An arginine projecting from a helix, met by two acidic side chains of the starting binder, marked the site on the target, a PARP catalytic domain-containing protein from Tulasnella calospora MUT 4182. The binder was a 78-residue minibinder. All structures and changes in binding came from computational prediction, and none was measured.

Target sequence: MPSQLPILAVQGLFCEGWKHPQKVIPDLRYIYEVQLPRHLAASYSAYRLKILKSVSPTNRGEQELFHGTSRRCMLGNEPELSKPCNNTSCRLCCIVRGSFVIAKAGTADGRAFLRFGRGIYTSSVSSKADDYTVTPPGSGYRAMLVARIVLGKGFPLKVTTSHLTGPPSGYHSVIGEVGSHLNYDEQVVYKNEAARPAYLIIYKL

Starting design: SKKNRIPIYPYDEDDEDDEEIYLSRLALVFSEDTARKIADALIANKDDEVDEIVDILSKVLSPEDLDLAREFLEDVLD

Modelled complex:
């Protein structure tokens, strides 16, 4: 039994998550499996299993959710372009090389503000994650990450709460719900080890 | 269109297959003794399939610890 989603399932999630009616339906070019250094995979796995032991057996805690960020290079545009670059301003390659790292200052991933404080932001809505992508000049293709993320017990919020450093005690994530402040969902975790990159999607509008 | 499962390798010449790192992570989930057994088996058998490492560990771990060890090894070696 495979422990990961098949590629057709990843494609299905992306297409189902493309919700903005004003956006052209994208054409998917490639879906890659991100291979993470073993010590970072171990950090994610240990956190996942710790949460699994502490929450209800019906709550597996792991989900595949979209993350849009800046790519300054051509990683993934062709299969032979498979090595992440070393440019620190290429946030996508930073994540592929070193997983998610929560910034101590400023905003990350092209965001103008932090609705739920400093954390790792994901969404089930691929067309929302698309808003946060940055594509280098000369690339005819966009890039988006699918993260594996451990939400554990999620704390629902409908309103901007920008001072957060984490969810309340007993919770592991913040779940931003659709309402007057949000048009599309967000899921935020506040530990580096709570998420890892899993897939890279190359697509064109 | 053709959708293939193609790997993206991290650019990383620092291959930290360091027992202490694995032990520190495993100790969040297992007793120190169990964590050490898993870390030792992982390092000693890094090129083996997960099933082969689990078979080795089955002789020294409880069934509950073995199930969790399998998940860890799949996450790390998959």
């Amino acid at each position: 039994m495979p422990s990961q989603l098949p590629i057709l399932a990843v494609q299905g999630l992306f297409c189902e998550g493309w919700k903005h009616p004003q956006k052209v339906i994208p054409d998917l070019r490639y879906i890659y499996e991100v291979q993470l250094p073993r010590h970072l995979a171990a950090s994610y796995s240990a956190y996942r299993l710790k949460i699994l032991k502490s929450v209800s057996p019906t709550n597996r805690g792991e989900q595949e959710l979209f993350h849009g960020t800046s790519r300054r290079c051509m990683l993934g545009n062709e299969p032979e372009l498979s090595k992440p670059c070393n440019n620190t301003s290429c946030r996508l390659c930073c994540i592929v090389r070193g997983s998610f790292v929560i910034a101590k200052a400023g905003t990350a991933d092209g965001r103008a503000f932090l609705r739920f404080g400093r954390g790792i932001y994901t969404s089930s809505v691929s067309s929302k994650a698309d808003d946060y992508t940055v594509t280098p000049p000369g690339s005819g293709y966009r890039a988006m990450l699918v993260a594996r993320i451990v939400l554990g017990k999620g704390f629902p919020l409908k309103v901007t709460t920008s001072h957060l450093t984490g969810p309340p005690s007993g919770y592991h994530s913040v779940i931003g719900e659709v309402g007057s402040h949000l048009n599309y969902d967000e899921q935020v975790v506040y530990k580096n080890e709570a998420a890892r990159p899993a897939y890279l999607i190359i697509y064109k509008l | 269109s053709k959708k293939n499962r193609i790997p993206i390798y991290p650019y990383d010449e620092d291959d930290e297959d360091d027992e202490e790192i694995y032990l520190s992570r495993l100790a969040l989930v297992f007793s120190e003794d169990t964590a050490r057994k898993i870390a030792d088996a992982l390092i000693a058998n890094k090129d083996d399939e997960v099933d082969e490492i689990v078979d080795i560990l089955s002789k020294v771990l409880s069934p509950e610890d073995l199930d969790l060890a399998r998940e860890f090894l799949e996450d790390v070696l998959d």

In the starting model, binder Ile6 and Ile8 paired backbone to backbone with a target strand at Glu33 and Gln35. The binder's first and fourth helices lay against the target's helical stretch from Arg38 to Lys53, which included that arginine, Arg48.

The first mutation was glutamate 71 to glutamine, in the binder's fourth helix, where the glutamate formed a salt bridge with target Arg48 and rested on Leu49. For this variant, the interface was predicted to bind better, and it became the running best. Gln71 kept the Leu49 contact and hydrogen-bonded to Arg48, while binder Arg5 lost its hydrogen bond to target Gln4. With binder Asp75 already paired to Arg48, a neutral partner may have suited the site better than a second acid.

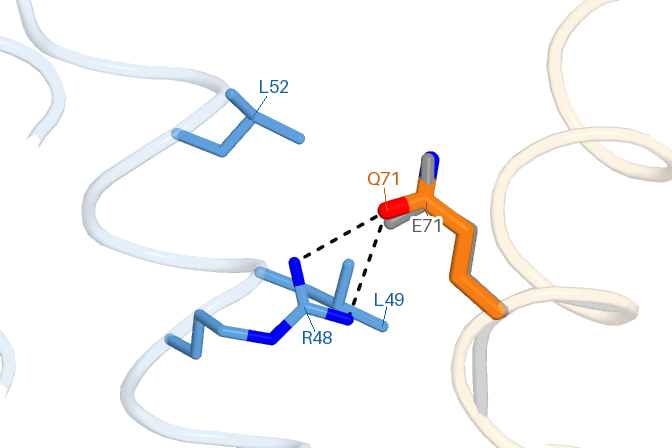
Glutamate 71 (gray) to glutamine (orange), with target Arg48, Leu49 and Leu52 in blue. Here and below, any dashes link polar atoms that lie close in one sampled model; the text follows the consensus of the predictions, so the two can differ.

Aspartate 15 to tryptophan was combined with aspartate 78 to serine. These binder loop residues only grazed target Arg38 and Gln35, respectively. Judged against the running best, the pair conferred essentially no change in predicted binding and was not kept. Trp15 found no lasting partner and Ser78 merely brushed target Gln4 and Gln35, suggesting that neither position contributed much in this design.

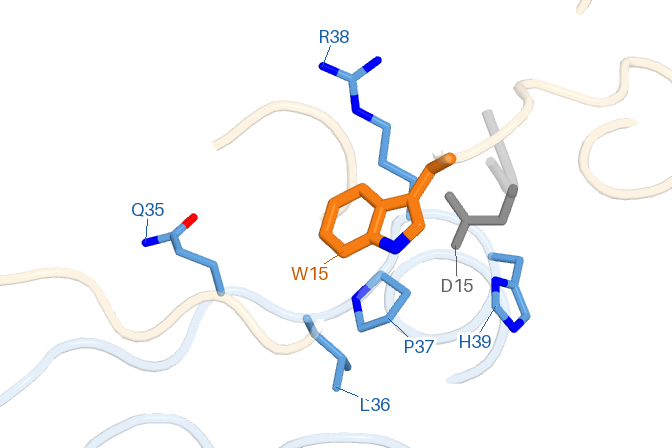
Aspartate 15 to tryptophan, with target Gln35 through His39.

Arginine 25 to glycine altered the binder's first helix, where the arginine lay against target Ala42 and Ser43 and hydrogen-bonded to the serine. Modelled engagement of the target waned sharply. Gly25 only skimmed target Ala46, and the bond from binder Gln71 to target Arg48 disappeared. Glycine offers no side chain and favors helices poorly, so it probably both uncovered this patch and loosened the helix.

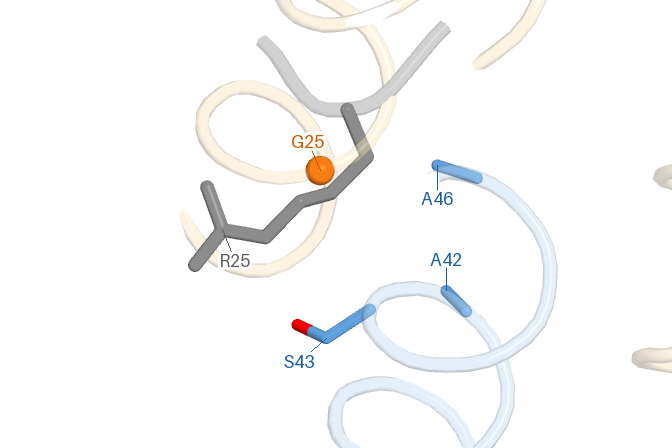
Arginine 25 to glycine, with target Ala42, Ser43 and Ala46.

Glutamate 16 to tryptophan changed a binder loop residue that had no consistent contact with the target. The predicted outcome, relative to the running best, was a large loss. Trp16 also lacked a partner, and binder Leu77 lost its contact with target Arg38. These small differences did not explain so large an effect.

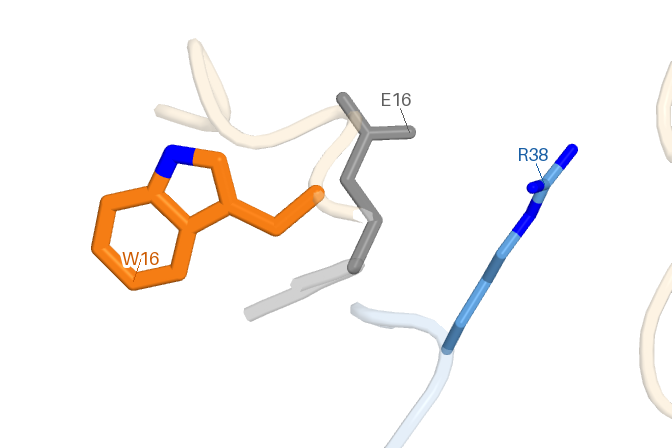
Glutamate 16 to tryptophan, with target Arg38.

The next variant joined isoleucine 6 to leucine, in the binder's strand, with leucine 68 to arginine, in its fourth helix. Besides pairing with target Glu33, Ile6 touched Tyr32 and Pro79, while Leu68 leaned on target Lys53. In the prediction, this mutant looked like a long step backward. Leu6 kept the pairing and Tyr32 but lost Pro79, and binder Pro7, Tyr9 and Tyr11 also shed contacts. Arg68 put a positive charge beside Lys53. Charge repulsion or a poorer strand fit could have been responsible, and the two were not separated.

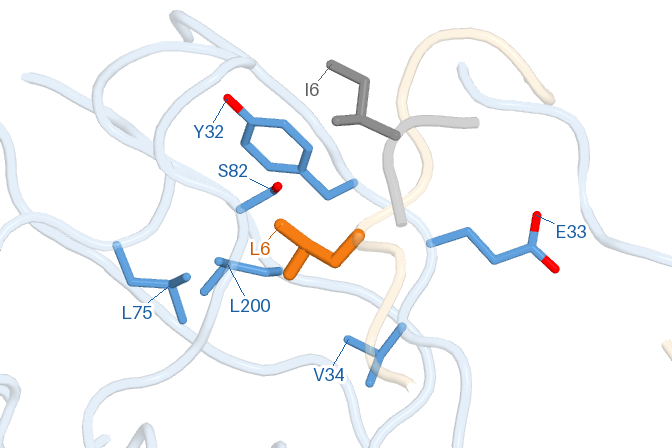
Isoleucine 6 to leucine, with the old binder laid onto the new pose beside target Tyr32, Glu33, Val34, Leu75, Ser82 and Leu200.

Aspartate 75 to tyrosine was tested with aspartate 78 to histidine. From the binder's fourth helix, Asp75 made a hydrogen bond to target Ser45 and a salt bridge with Arg48, whereas Asp78 scarcely reached target Gln35. For this variant, the interface was predicted to bind far worse. Tyr75 spread over target Ser3, Tyr44, Ser45 and Arg148 and hydrogen-bonded to Arg48 and Glu62, and His78 made a backbone hydrogen bond with target Gln4. The added contacts apparently did not offset the losses, which included the salt bridge and binder Gln71's bond to Arg48.

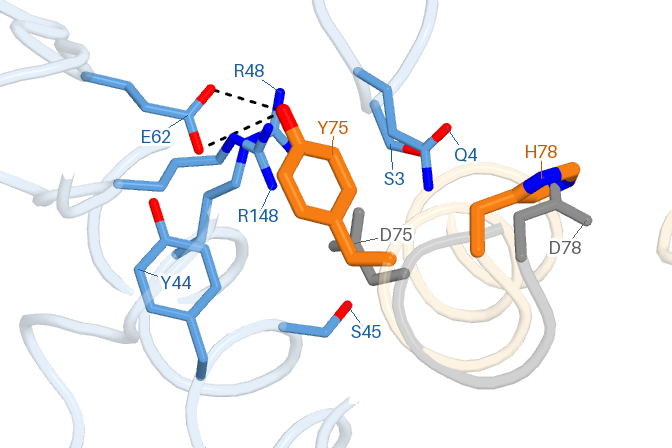
Aspartate 75 to tyrosine and aspartate 78 to histidine, with target Ser3, Gln4, Tyr44, Ser45, Arg48, Glu62 and Arg148.

Aspartate 75 to tryptophan replaced the same partner of target Ser45 and Arg48, this time alone. Against the running best, it conferred greatly diminished predicted binding. Trp75 covered much the same surface as the tyrosine but made neither of the aspartate's polar interactions, and contacts shifted as far away as the binder's strand. Both results suggested that a small acid suited this spot better than a broad aromatic ring.

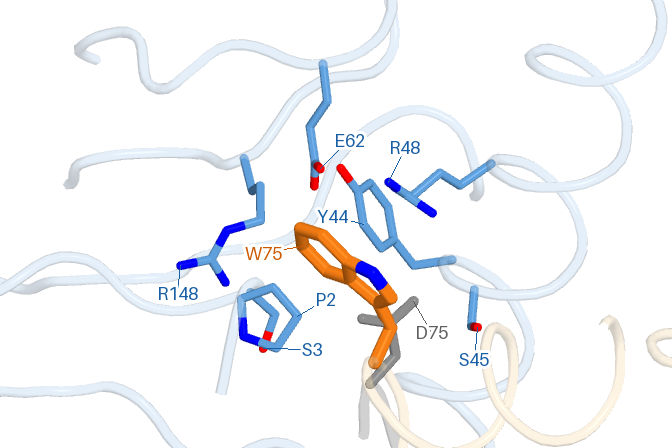
Aspartate 75 to tryptophan, with target residues including Ser3, Tyr44, Ser45, Arg48 and Arg148.

Arginine 25 to threonine returned to the binder position over target Ala42 and Ser43. Computed engagement persisted about unchanged, and the arginine stayed. Thr25 retained only the Ala42 contact. The hydrogen bond to Ser43 thus seemed dispensable, and the glycine penalty more likely reflected having no side chain at all.

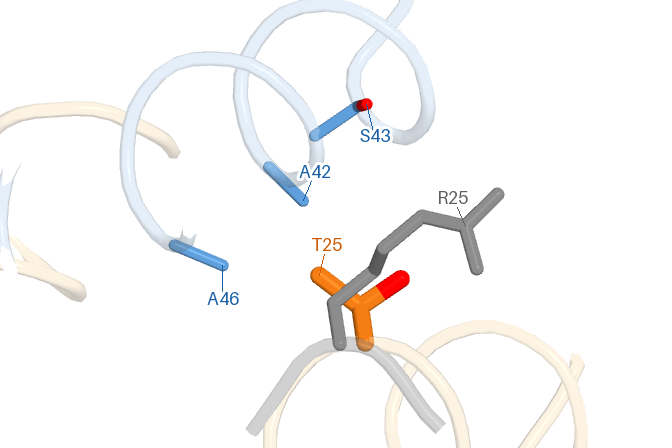
Arginine 25 to threonine, with target Ala42, Ser43 and Ala46.

Glutamate 16 to aspartate, at the loop position without a target partner, accompanied arginine 25 to valine, again over target Ala42 and Ser43. Compared with the running best, the predicted outcome was a wash, and neither mutation was carried forward. Asp16 stayed unengaged, while Val25 sat against target Ala42, Ser43 and Ala46. A compact nonpolar group appeared sufficient to cover these small residues.

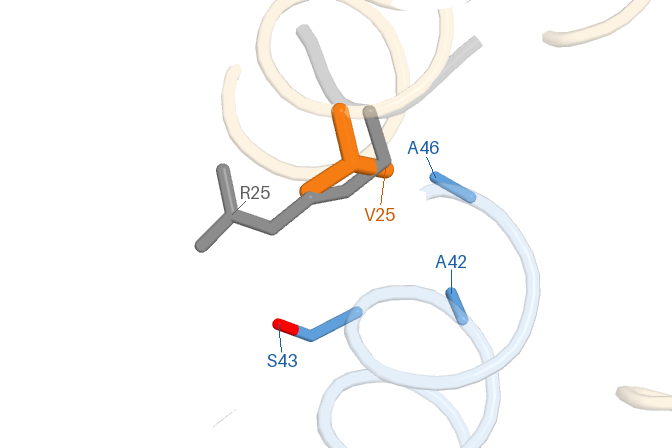
Arginine 25 to valine, with target Ala42, Ser43 and Ala46.

Proline 7 to valine came with aspartate 17 to valine. In the binder's strand, Pro7 rested on target Gln35, while the loop residue Asp17 had no regular contact. This mutant looked like an improvement in predicted binding and became the running best. Val7 only lightly met target Glu33, Gln35 and Ser82, but Val17 settled against target Arg38 and His39. The new loop contact, valine's preference for strands, or both may have helped.

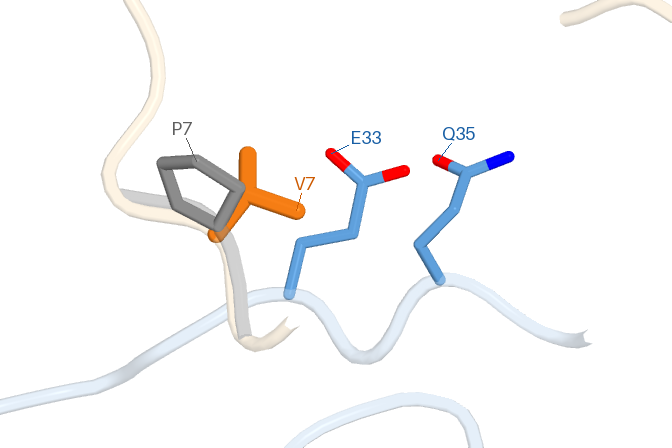
Proline 7 to valine, with target Glu33 and Gln35.

On that background, valine 7 to tyrosine was paired with leucine 28 to tyrosine. Binder Val7 had only those light contacts, and Leu28, in the first helix, just reached target Ala46 and Lys50. For this variant, the interface was predicted to bind worse. Tyr7 lay more fully on target Glu33 and Gln35, and Tyr28 only brushed Lys50. The contacts did not account for the decline or show which mutation caused it.

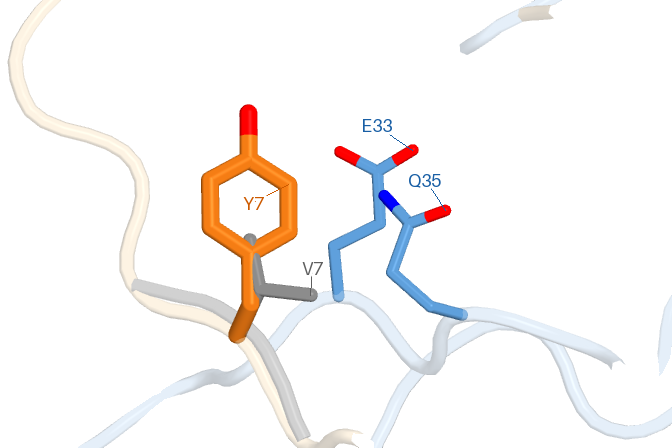
Valine 7 to tyrosine, with target Glu33 and Gln35.

Tyrosine 9 to phenylalanine removed a hydroxyl from a binder strand residue in marginal contact with target Gln35, Ser82, Lys83 and Pro84. Judged against the running best, it conferred much weaker predicted binding. The binder adopted a different pose, with Phe9 against target Pro37, Pro84 and Arg97 and its backbone bonded to that of Ser82. The more hydrophobic ring may have favored a placement that suited the rest of the interface less well.

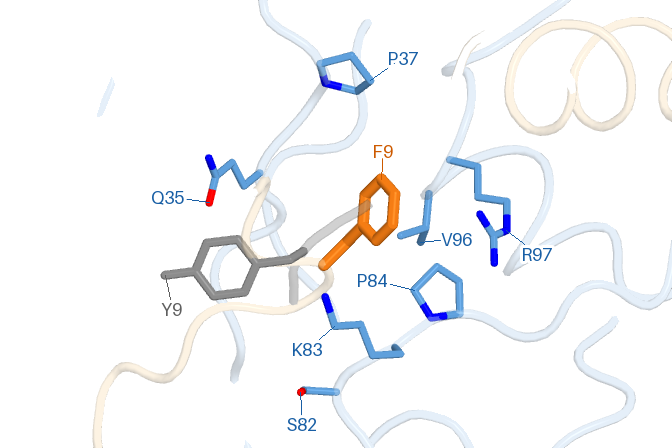
Tyrosine 9 to phenylalanine, with target residues including Gln35, Pro37, Ser82, Pro84 and Arg97.

Arginine 25 to valine was then tested alone, replacing the side chain that lay on target Ala42 and bonded to Ser43. Modelled engagement remained about the same, and the running best stood. Val25 again covered target Ala42, Ser43 and Ala46, supporting the inference that this position did not need a charge.

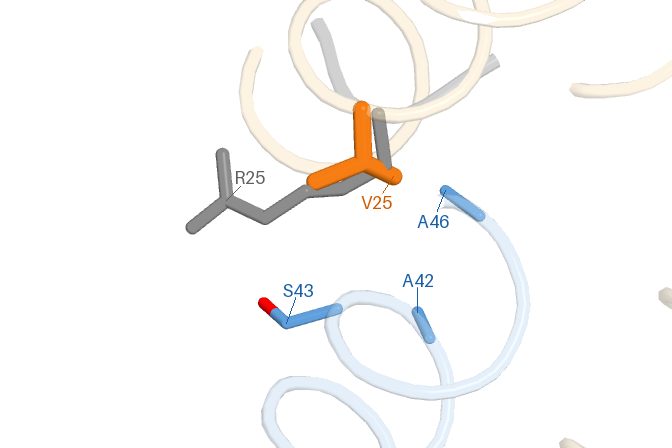
Arginine 25 to valine, beside target Ala42, Ser43 and Ala46.

Proline 10 to glycine changed the loop just past the binder's strand, where the proline ring touched target Gln35 and Pro37. The predicted outcome was a gain, making this variant the running best. Gly10 formed a backbone-to-backbone hydrogen bond with Gln35. Binder Tyr11 gained contacts with target Gln35 and Leu36, and binder Ile6 with target Tyr30, although binder Ile8 left target Leu200. Glycine has the amide hydrogen and flexibility that proline lacks, which probably let the strand pairing extend.

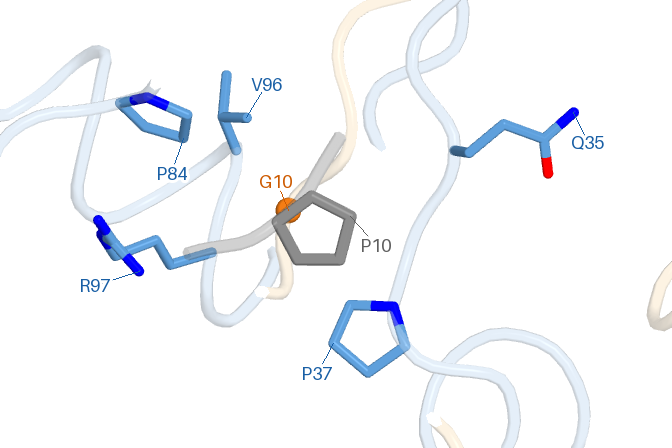
Proline 10 to glycine, with target Gln35, Pro37, Pro84, Val96 and Arg97.

Arginine 5 to alanine was combined with phenylalanine 72 to lysine. Binder Arg5, in the loop before the strand, hydrogen-bonded to target Gln4 and formed a salt bridge with Glu33. Phe72, in the fourth helix, lay across target Ala42, Ser45 and Leu49. This mutant looked like a major step backward in the prediction. The binder could not be placed reliably, so no new contacts could be assigned. Losing the salt bridge or putting a charge on a largely nonpolar patch could each have contributed.

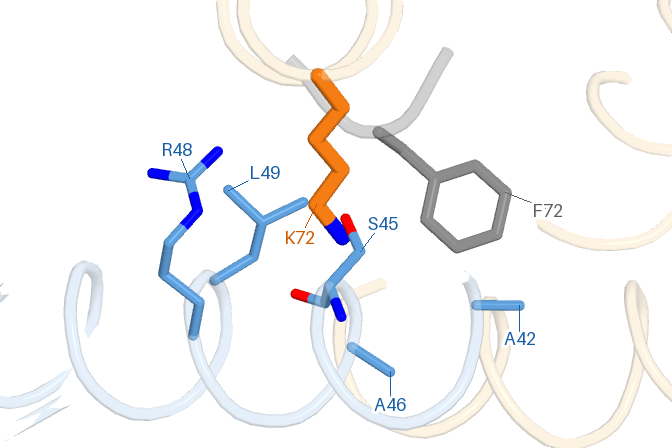
Phenylalanine 72 to lysine, with the variant laid onto the earlier design's pose beside target Ala42, Ser45, Ala46, Arg48 and Leu49.

The best design overall carried proline 7 to valine, proline 10 to glycine, aspartate 17 to valine and glutamate 71 to glutamine. It was predicted to bind far better than the start, with a confidently modelled interface. Its Asp15, marginal when replaced earlier, now formed a salt bridge with target Arg38.

Final design: SKKNRIVIYGYDEDDEVDEEIYLSRLALVFSEDTARKIADALIANKDDEVDEIVDILSKVLSPEDLDLARQFLEDVLD

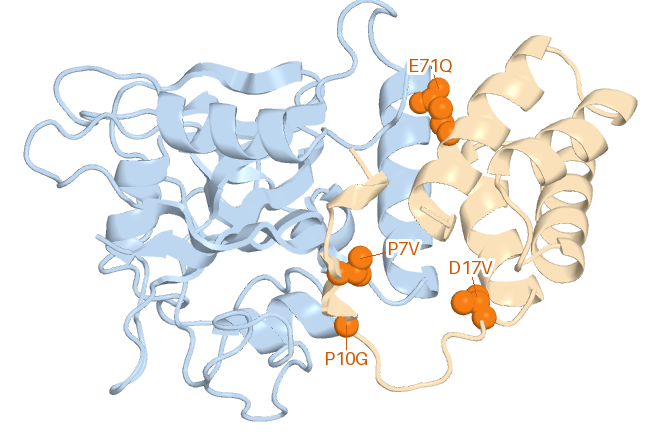
The final complex, with the target in pale blue, the binder in pale orange and side chains that differ from the start as orange spheres.

Along the target's strand, the predictions favored backbone pairing with Glu33 and Gln35 through binder Ile6, Ile8 and a flexible Gly10, with tyrosine retained at position 9. They also favored valines at binder positions 7 and 17, taken together, the latter reaching target Arg38 and His39. Along the target's helix, they favored a small acid at binder position 75 and a neutral amide at 71, both facing target Arg48, while position 25 accepted arginine, threonine or valine.

The predictions disfavored glycine at binder position 25, large aromatics at 75, phenylalanine at 9 and, for unclear reasons, tryptophan at 16 or paired tyrosines at 7 and 28. On the evidence of double mutants only, they also favored keeping binder Arg5 and Ile6, and keeping Leu68 and Phe72 nonpolar rather than placing positive charges against target Lys53 and Leu49.